Side chain by side chain: a nanobody against a Marinimicrobia helical bundle

The target was a four-helix bundle protein from a Marinimicrobia bacterium, taken as a 122-residue chain that may be one domain of it. The site lay mostly along its helices, where small and hydrophobic residues sat among acidic ones.

Target sequence: MASFKELEVFKLSVQYVKSIYQITKSYPKEEKYGLISQLRDAAIGIPPCIAESTGRRTANDRKHFIDIALASLYETHSQLIVSEALEYIAKERLNNAEPFIEKLKAKLIAYQNSIKDRPSST

Starting nanobody: QVQLQESGGGLVQAGGSLRLSCAASGRTSRIRIMGWFRQAPGKEREFVAAIYLRSGYTYDADSVKGRFAISRDNAKNTVYLQMNSLKPEDTAVYYCAASRYDFLESLTGPNAYWGQGTQVTVSS

Structure prediction before any mutation:
């Protein structure tokens, strides 16, 4: 069984966390417990959900963790759109982030579609 | 800040049932996972069950699978642990934990919230 650390989708998800932390550095301090926290909390959960998926035995369990990761990715994407609407980030910054978001969505979906049960020993 | 308050512990005979409750208060909109741990005298604290609050997905430790069930009431920011077919080895202090992150190991991480614990004693 390949380590989750070697999965492209895991590596991309870590890169995404870095991006969210960089983007939210420029937000107003009043958002410390609002959009900053919500974006960072959602993003930081994506890599460990992928890792948890690799540790589960049944395909259903494994796929559920990827559903959680996808939901978190959609949450961050929607909050970045809200951030642009509130003028916390420029339209150009949002536009530059969206290709990576779409790539990560596609990789998560592809990984989820490839999931099978682990072989039973008995 | 999030505060967790357990309730529902007590003394019960083997084979009996109890339902533990954990009420969360404070900044609860950021909580993404809640769970139960237990610690018997002289033993390490061990995982019992967890629920992912947004999806409703649940996980149970093998030692309690089929006997205990975690559930939630999001309207009241409360999770429950239904404990059936109790055995003397289930005797422990049961702790509620919560995390603002969507992964299981965050419940034992440095940013987890913990309750004070509730005693469950199962007599033979």
């Amino acid at each position: 069984m390949a380590s989750f650390k070697e999965l492209e989708v895991f590596k991309l998800s870590v890169q995404y966390v870095k991006s969210i932390y960089q983007i939210t550095k420029s937000y107003p301090k009043e958002e410390k417990y609002g959009l900053i926290s919500q974006l960072r909390d959602a993003a930081i959960g994506i890599p460990p959900c992928i890792a948890e998926s690799t540790g589960r035995r049944t395909a259903n369990d494994r796929k559920h963790f990827i559903d959680i990761a996808l939901a978190s990715l959609y949450e961050t994407h929607s909050q970045l759109i809200v951030s642009e609407a509130l003028e916390y980030i420029a339209k150009e910054r949002l536009n530059n982030a969206e290709p990576f978001i779409e790539k990560l969505k596609a990789k998560l979906i592809a990984y989820q579609n490839s999931i099978k049960d682990r072989p039973s020993s008995t | 800040q999030v505060q967790l308050q357990e309730s529902g512990g007590g003394l019960v005979q083997a084979g009996g049932s109890l339902r533990l409750s954990c009420a969360a208060s404070g900044r609860t909109s950021r909580i993404r996972i809640m769970g139960w741990f237990r610690q018997a005298p002289g033993k390490e604290r061990e995982f019992v069950a967890a629920i992912y609050l947004r999806s409703g997905y649940t996980y149970d430790a093998d030692s309690v699978k089929g006997r205990f069930a975690i559930s939630r009431d999001n309207a009241k920011n409360t999770v429950y642990l239904q404990m059936n077919s109790l055995k003397p080895e289930d005797t422990a202090v049961y702790y509620c934990a919560a995390s603002r992150y969507d992964f299981l190991e965050s419940l034992t991480g440095p940013n987890a919230y913990w309750g004070q614990g509730t005693q469950v004693t199962v007599s033979s």

All structures and outcomes here were computed, with binding judged from predicted interfaces and never measured. Residues are numbered sequentially along each chain, not by an antibody scheme.

At the start, the nanobody's CDR2 loop covered target His64, Phe65 and Ile68, while CDR3 lay across target Ile44 and Pro48 and reached Glu52. Binder Arg30 and Arg100 formed salt bridges with target Asp41, and binder Arg32 and Arg54 with target Glu75. Each mutant was built on the best design so far, the incumbent, and compared with it.

The first mutant, Tyr52His in CDR2, was predicted to weaken binding. The tyrosine had hydrogen-bonded to target Glu52 and rested against target Phe65 and Ile68. Histidine's smaller, more polar ring may have covered that hydrophobic pair poorly, but the mutant could not be placed reliably enough to tell.

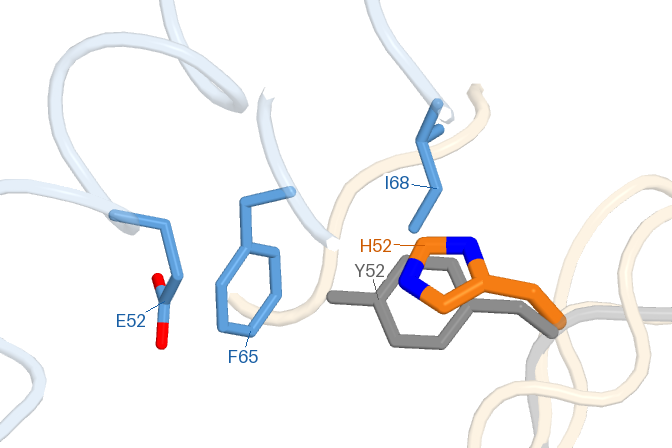
Tyr52His beside target Glu52, Phe65 and Ile68, with the old side chain in gray, the new one in orange and target residues in blue. In every panel, a dashed line is a polar contact in that particular model; the description keeps to bonds found in a majority of the models.

Glu105Phe, in CDR3, left computed binding about level. The glutamate had only grazed target Glu52, and the phenylalanine did the same, so the large ring apparently found little to hold. The starting design remained the incumbent.

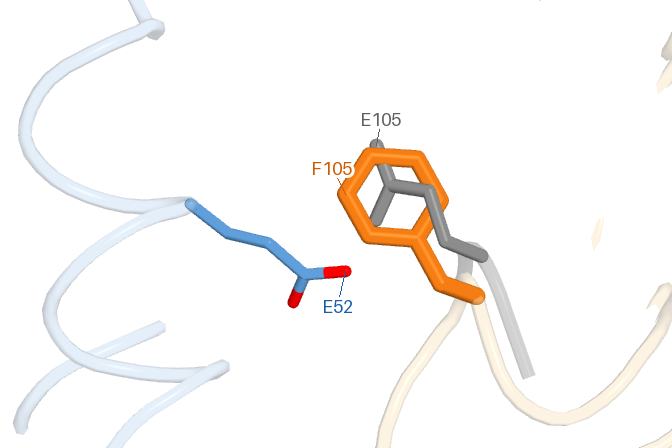
Glu105Phe next to target Glu52.

Next door, Leu104Glu ranked worse. The leucine had hydrogen-bonded to target Glu52 through backbone atoms, and the mutant had no dependable docking arrangement. A negative charge so near a target glutamate was a plausible cause, though no modelled contacts could confirm it.

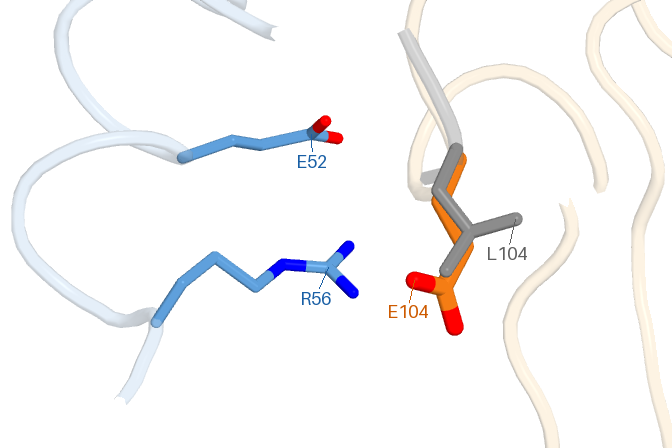
Leu104Glu with target Glu52 and Arg56.

Tyr52Phe was predicted to strengthen binding and became the incumbent. Removing the hydroxyl cost the hydrogen bond to target Glu52, but the ring stayed against target Phe65 and Ile68. Meanwhile binder Phe103 picked up target Gly45, Leu104 reached target Phe65, and Glu105 gained a backbone hydrogen bond to target Glu52, although Arg32 and Tyr57 each lost a packing contact. Taken with the histidine result, this suggested that a hydrophobic ring mattered more here than a polar bond.

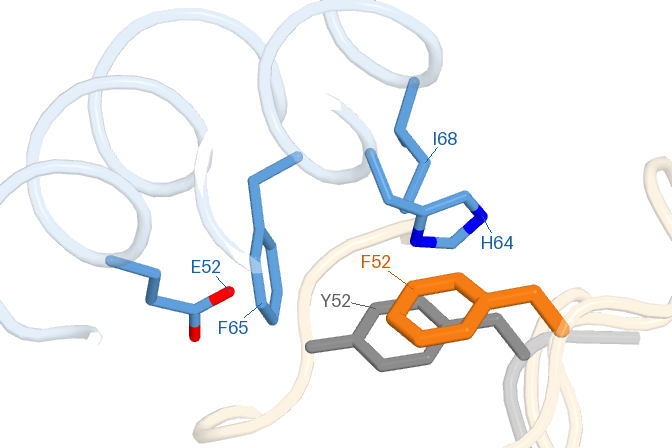
Tyr52Phe among target Glu52, His64, Phe65 and Ile68.

With the CDR3 triple Tyr101Phe/Asp102Asn/Phe103Tyr, computed binding went up, and all three changes were carried forward. Position 101 still lay against target Asp41 and Ile44, and position 103 against target Gly45, Pro48 and Glu52. Asn102 kept the aspartate's contact with target Ile68 and added a hydrogen bond to target Ser72. In CDR2, Tyr57 moved its hydrogen bond from target Asp61 to Asp67 and gained contact with Ile68. A neutral amide might suit this acid-rich surface better than a carboxylate, but no single change could be credited.

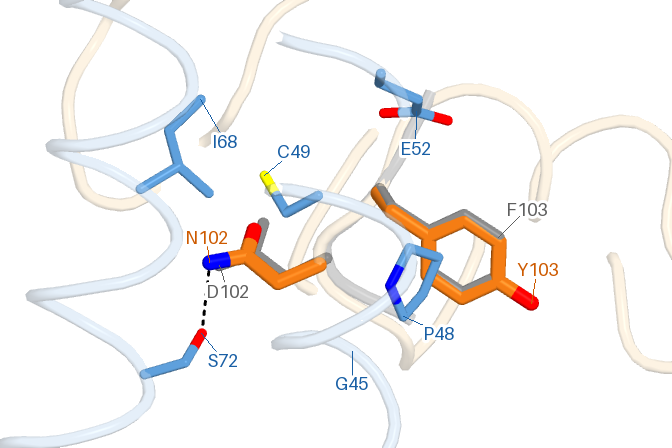
Phe103Tyr and Asp102Asn with target Gly45, Pro48, Cys49, Glu52, Ile68 and Ser72.

Arg27Lys/Phe101Ile/Leu104Phe ranked far worse. In CDR1, the arginine had merely brushed target Tyr33, and the lysine made no lasting contact. Ile101 held on to target Ile44 but no longer covered Asp41. Phe104 lost both the backbone hydrogen bond to target Glu52 and the packing against target Phe65, retaining only a faint touch on target Arg56. Binder Arg100 also stopped packing against target Asp41. The CDR3 losses looked the likelier cause, though the three changes were not separated.

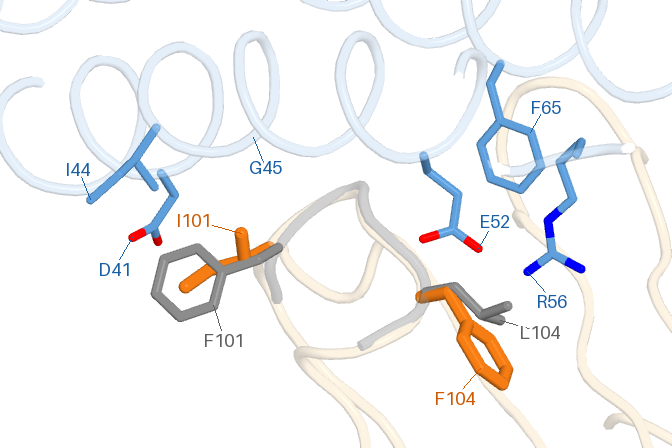
Phe101Ile and Leu104Phe with target Asp41, Ile44, Gly45, Glu52, Arg56 and Phe65.

Asn102Thr was predicted to diminish binding sharply. Threonine still touched target Ile68, but the hydrogen bond to target Ser72 disappeared. CDR2 contacts shifted too, with Tyr59 giving up its packing on target Asp61 and Phe65 and hydrogen-bonding to target Arg56. Threonine is polar, but shorter than asparagine and branched near the backbone, so it probably lacked the reach for the serine.

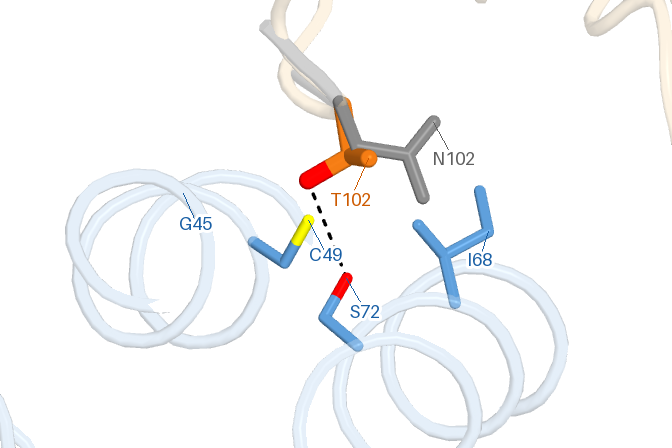
Asn102Thr near target Gly45, Cys49, Ile68 and Ser72.

Computed binding went down steeply with Tyr57Ile/Tyr59Gln/Phe101Tyr. In the incumbent, Tyr57 had lain over target His64, Asp67 and Ile68 and hydrogen-bonded to Asp67, Tyr59 had covered target Asp61 and Phe65, and Phe101 had met target Asp41 and Ile44. The mutant's position on the target was too uncertain to read contacts from. Since earlier designs had docked with Tyr101, suspicion fell more on the removal of two CDR2 rings at once.

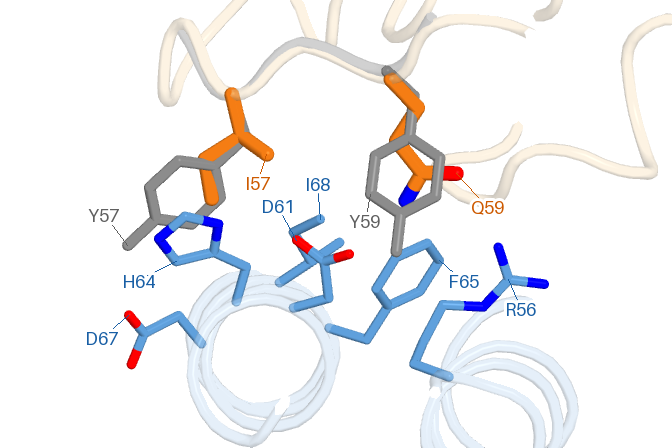
Tyr57Ile and Tyr59Gln, laid onto the earlier design's pose, with target Arg56, Asp61, His64, Phe65, Asp67 and Ile68.

Arg32His, in CDR1, also ranked far worse. The arginine had rested on target Ala42 and formed a salt bridge with target Glu75, whereas the histidine hardly reached Glu75. Binder Tyr57, Tyr59 and Tyr103 lost contacts as well. Histidine is shorter and mostly uncharged at neutral pH, so the result suggested that a long, positive side chain here helped seat the whole nanobody.

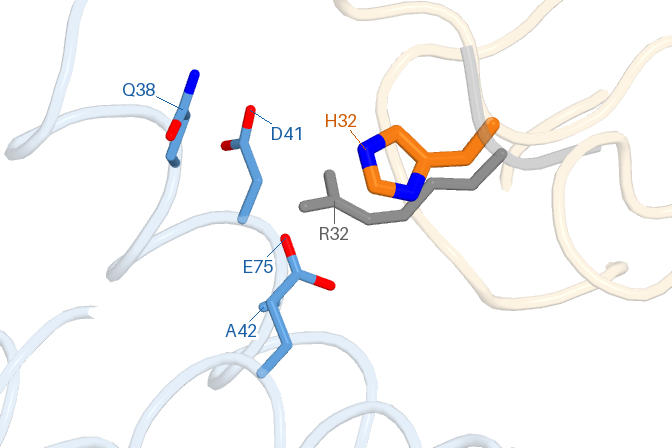
Arg32His with target Gln38, Asp41, Ala42 and Glu75.

Glu105Ser was predicted to boost binding and took over as the incumbent. The glutamate had made a backbone hydrogen bond to target Glu52 while holding its own negative charge close to that residue. Serine kept the backbone bond, removed the repulsion and added another hydrogen bond to Glu52, although binder Phe52 lost touch with target Phe65. Phenylalanine had also removed the charge, in an earlier background and without benefit, so serine's small size and hydroxyl probably counted too.

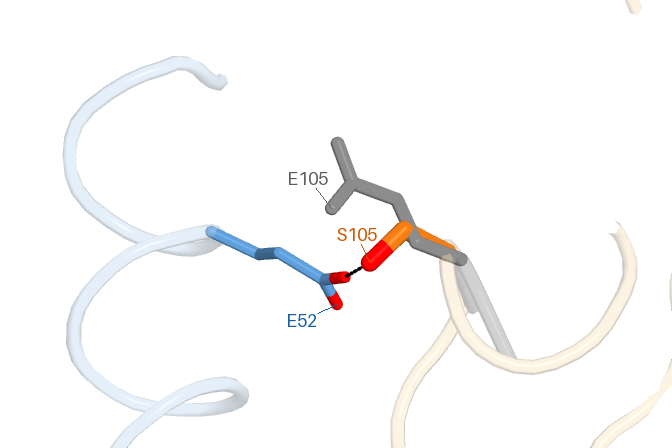
Glu105Ser next to target Glu52.

Tyr57Trp ranked about the same and was not kept. The tyrosine's contacts with target Asp67 and Ile68 gave way to a hydrogen bond with target His64 and packing against His64 and Phe65. This part of the surface seemed able to take either aromatic ring.

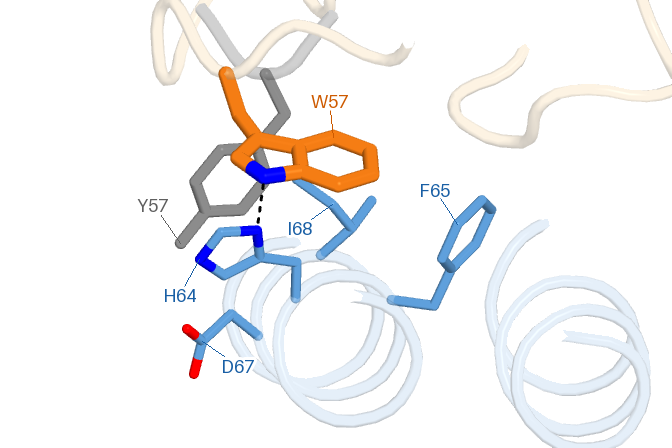
Tyr57Trp with target His64, Phe65, Asp67 and Ile68.

Asn111Lys, further along CDR3, made no real difference to predicted binding and was set aside. Neither side chain engaged the target consistently, and the added positive charge found no partner. New contacts from binder Arg30 to target Gln38 and from Asn102 to target Gly45 brought no net gain.

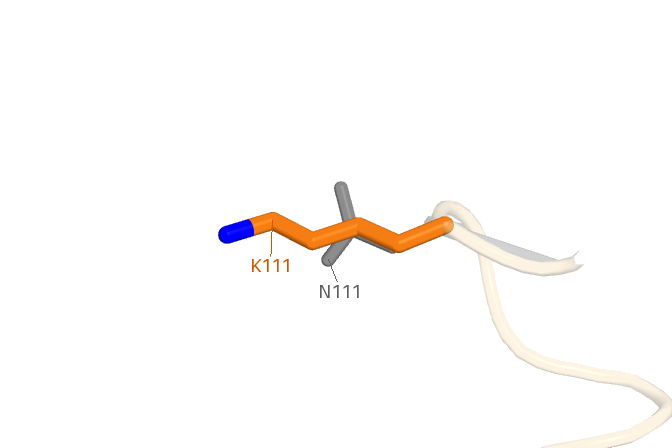
Asn111Lys, with no target residue close enough to be drawn.

Arg100Tyr, in CDR3, was predicted to weaken binding. The arginine had both lain against target Asp41 and formed a salt bridge with it, while the tyrosine scarcely touched it. A neutral ring apparently could not replace a flexible, positive side chain facing that carboxylate.

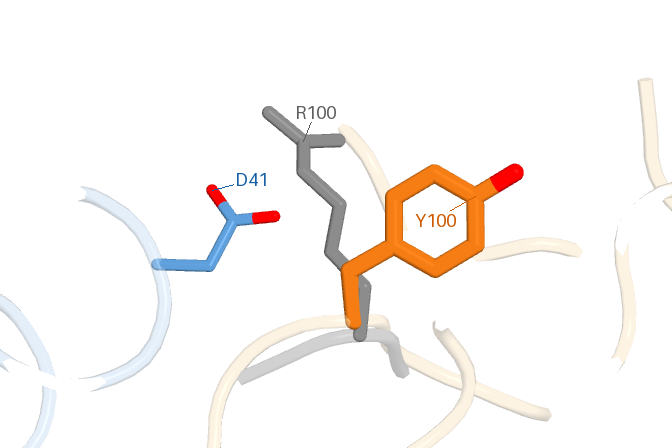
Arg100Tyr beside target Asp41.

With Tyr57Arg, computed binding went down a long way. The arginine hydrogen-bonded to target His64 and packed against it, but gave up the tyrosine's contacts with target Asp67 and Ile68. Tryptophan had lost those too without penalty, but it had gained target Phe65. The position therefore seemed to need a broad ring reaching at least one of the two hydrophobic residues.

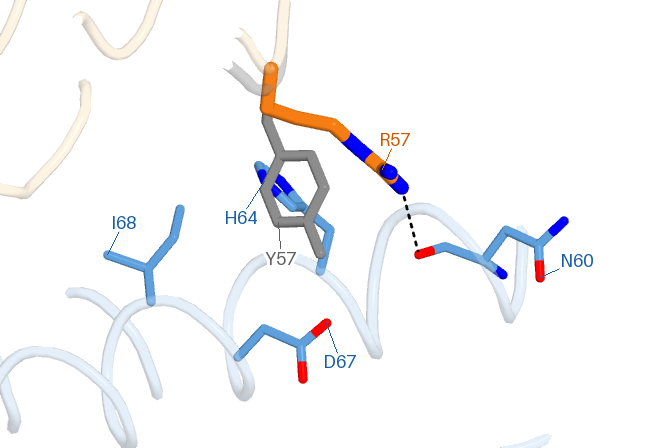
Tyr57Arg with target Asn60, His64, Asp67 and Ile68.

Arg54Lys, in CDR2, left the ranking essentially unchanged, and the arginine stayed. Its salt bridge with target Glu75 vanished, and the lysine found no stable partner. Binder Arg30 also traded its salt bridge with target Asp41 for packing against target Tyr33 and Gln38. These two bridges appeared more dispensable than those of Arg32 and Arg100, which may have been enough to engage the same acids.

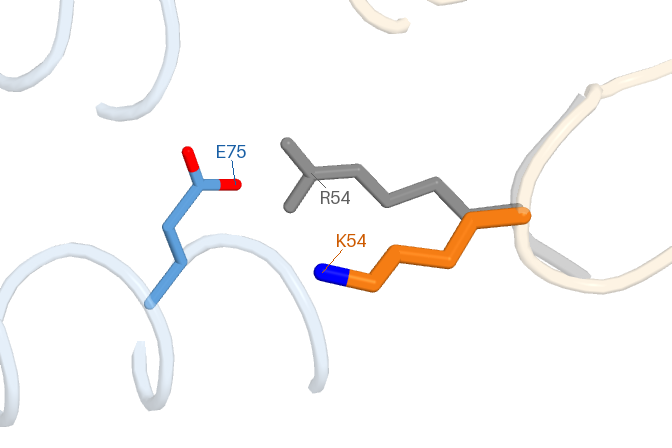
Arg54Lys near target Glu75.

Tyr59Glu ranked worse. The tyrosine had packed against target Asp61 and Phe65, and the glutamate exchanged both contacts for a salt bridge with target Arg56. That ion pair apparently did not repay the lost packing, perhaps because it also brought a negative charge near target Asp61.

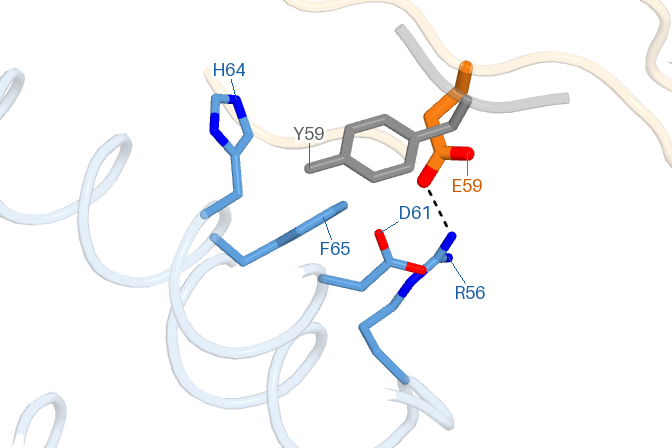
Tyr59Glu with target Arg56, Asp61, His64 and Phe65.

Tyr59Val was predicted to strengthen binding and became the incumbent. Valine let go of target Asp61 but kept target Phe65, and binder Phe52 and Tyr57 both regained contact with that same ring. A compact hydrophobic side chain may have let CDR2 close around Phe65 more snugly than the bulky tyrosine had, without glutamate's charge.

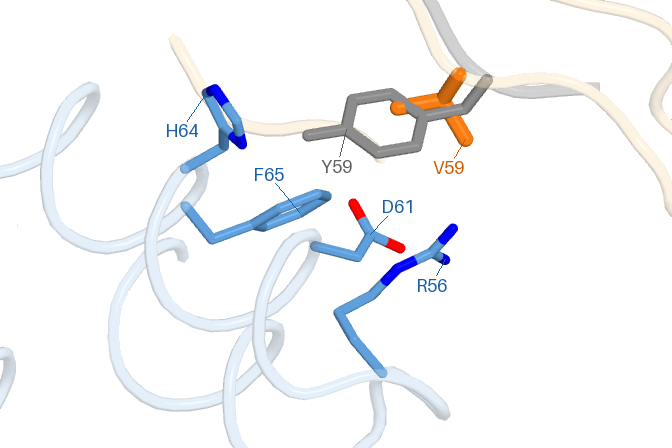
Tyr59Val with target Arg56, Asp61, His64 and Phe65.

That mutant was the best design overall. It carried Tyr52Phe/Tyr59Val/Tyr101Phe/Asp102Asn/Phe103Tyr/Glu105Ser and ranked far better than the start. Its confidently predicted interface also included a salt bridge between framework Asp62 and target Arg57.

Final nanobody: QVQLQESGGGLVQAGGSLRLSCAASGRTSRIRIMGWFRQAPGKEREFVAAIFLRSGYTVDADSVKGRFAISRDNAKNTVYLQMNSLKPEDTAVYYCAASRFNYLSSLTGPNAYWGQGTQVTVSS

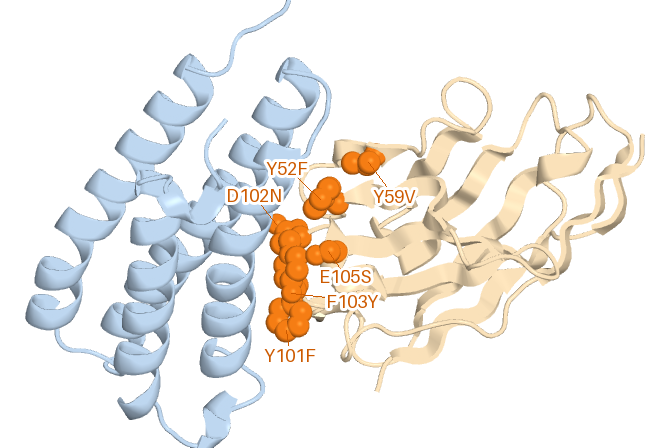
The whole final complex, with the target in pale blue, the binder in pale orange and side chains that differ from the start as orange spheres.

The predictions favored hydrophobic cover for target Phe65 and Ile68: phenylalanine at binder position 52, tyrosine or tryptophan at 57, valine at 59 and leucine at 104. They favored arginine at binder positions 32 and 100, facing target Glu75 and Asp41, and neutral hydrogen-bonding side chains of the right reach, asparagine at 102 for target Ser72 and serine at 105 for target Glu52. Rings at binder positions 101 and 103 covered target Ile44, Gly45 and Pro48, though their separate contributions remained unresolved.

What the predictions disfavored was negative charge near target Glu52, charged or more polar replacements in the CDR2 hydrophobic cluster, and changes that broke the link to target Ser72 or the salt bridges of binder Arg32 and Arg100. Adding bulk at binder position 105 or charge at 111, where neither found a partner, brought no predicted gain.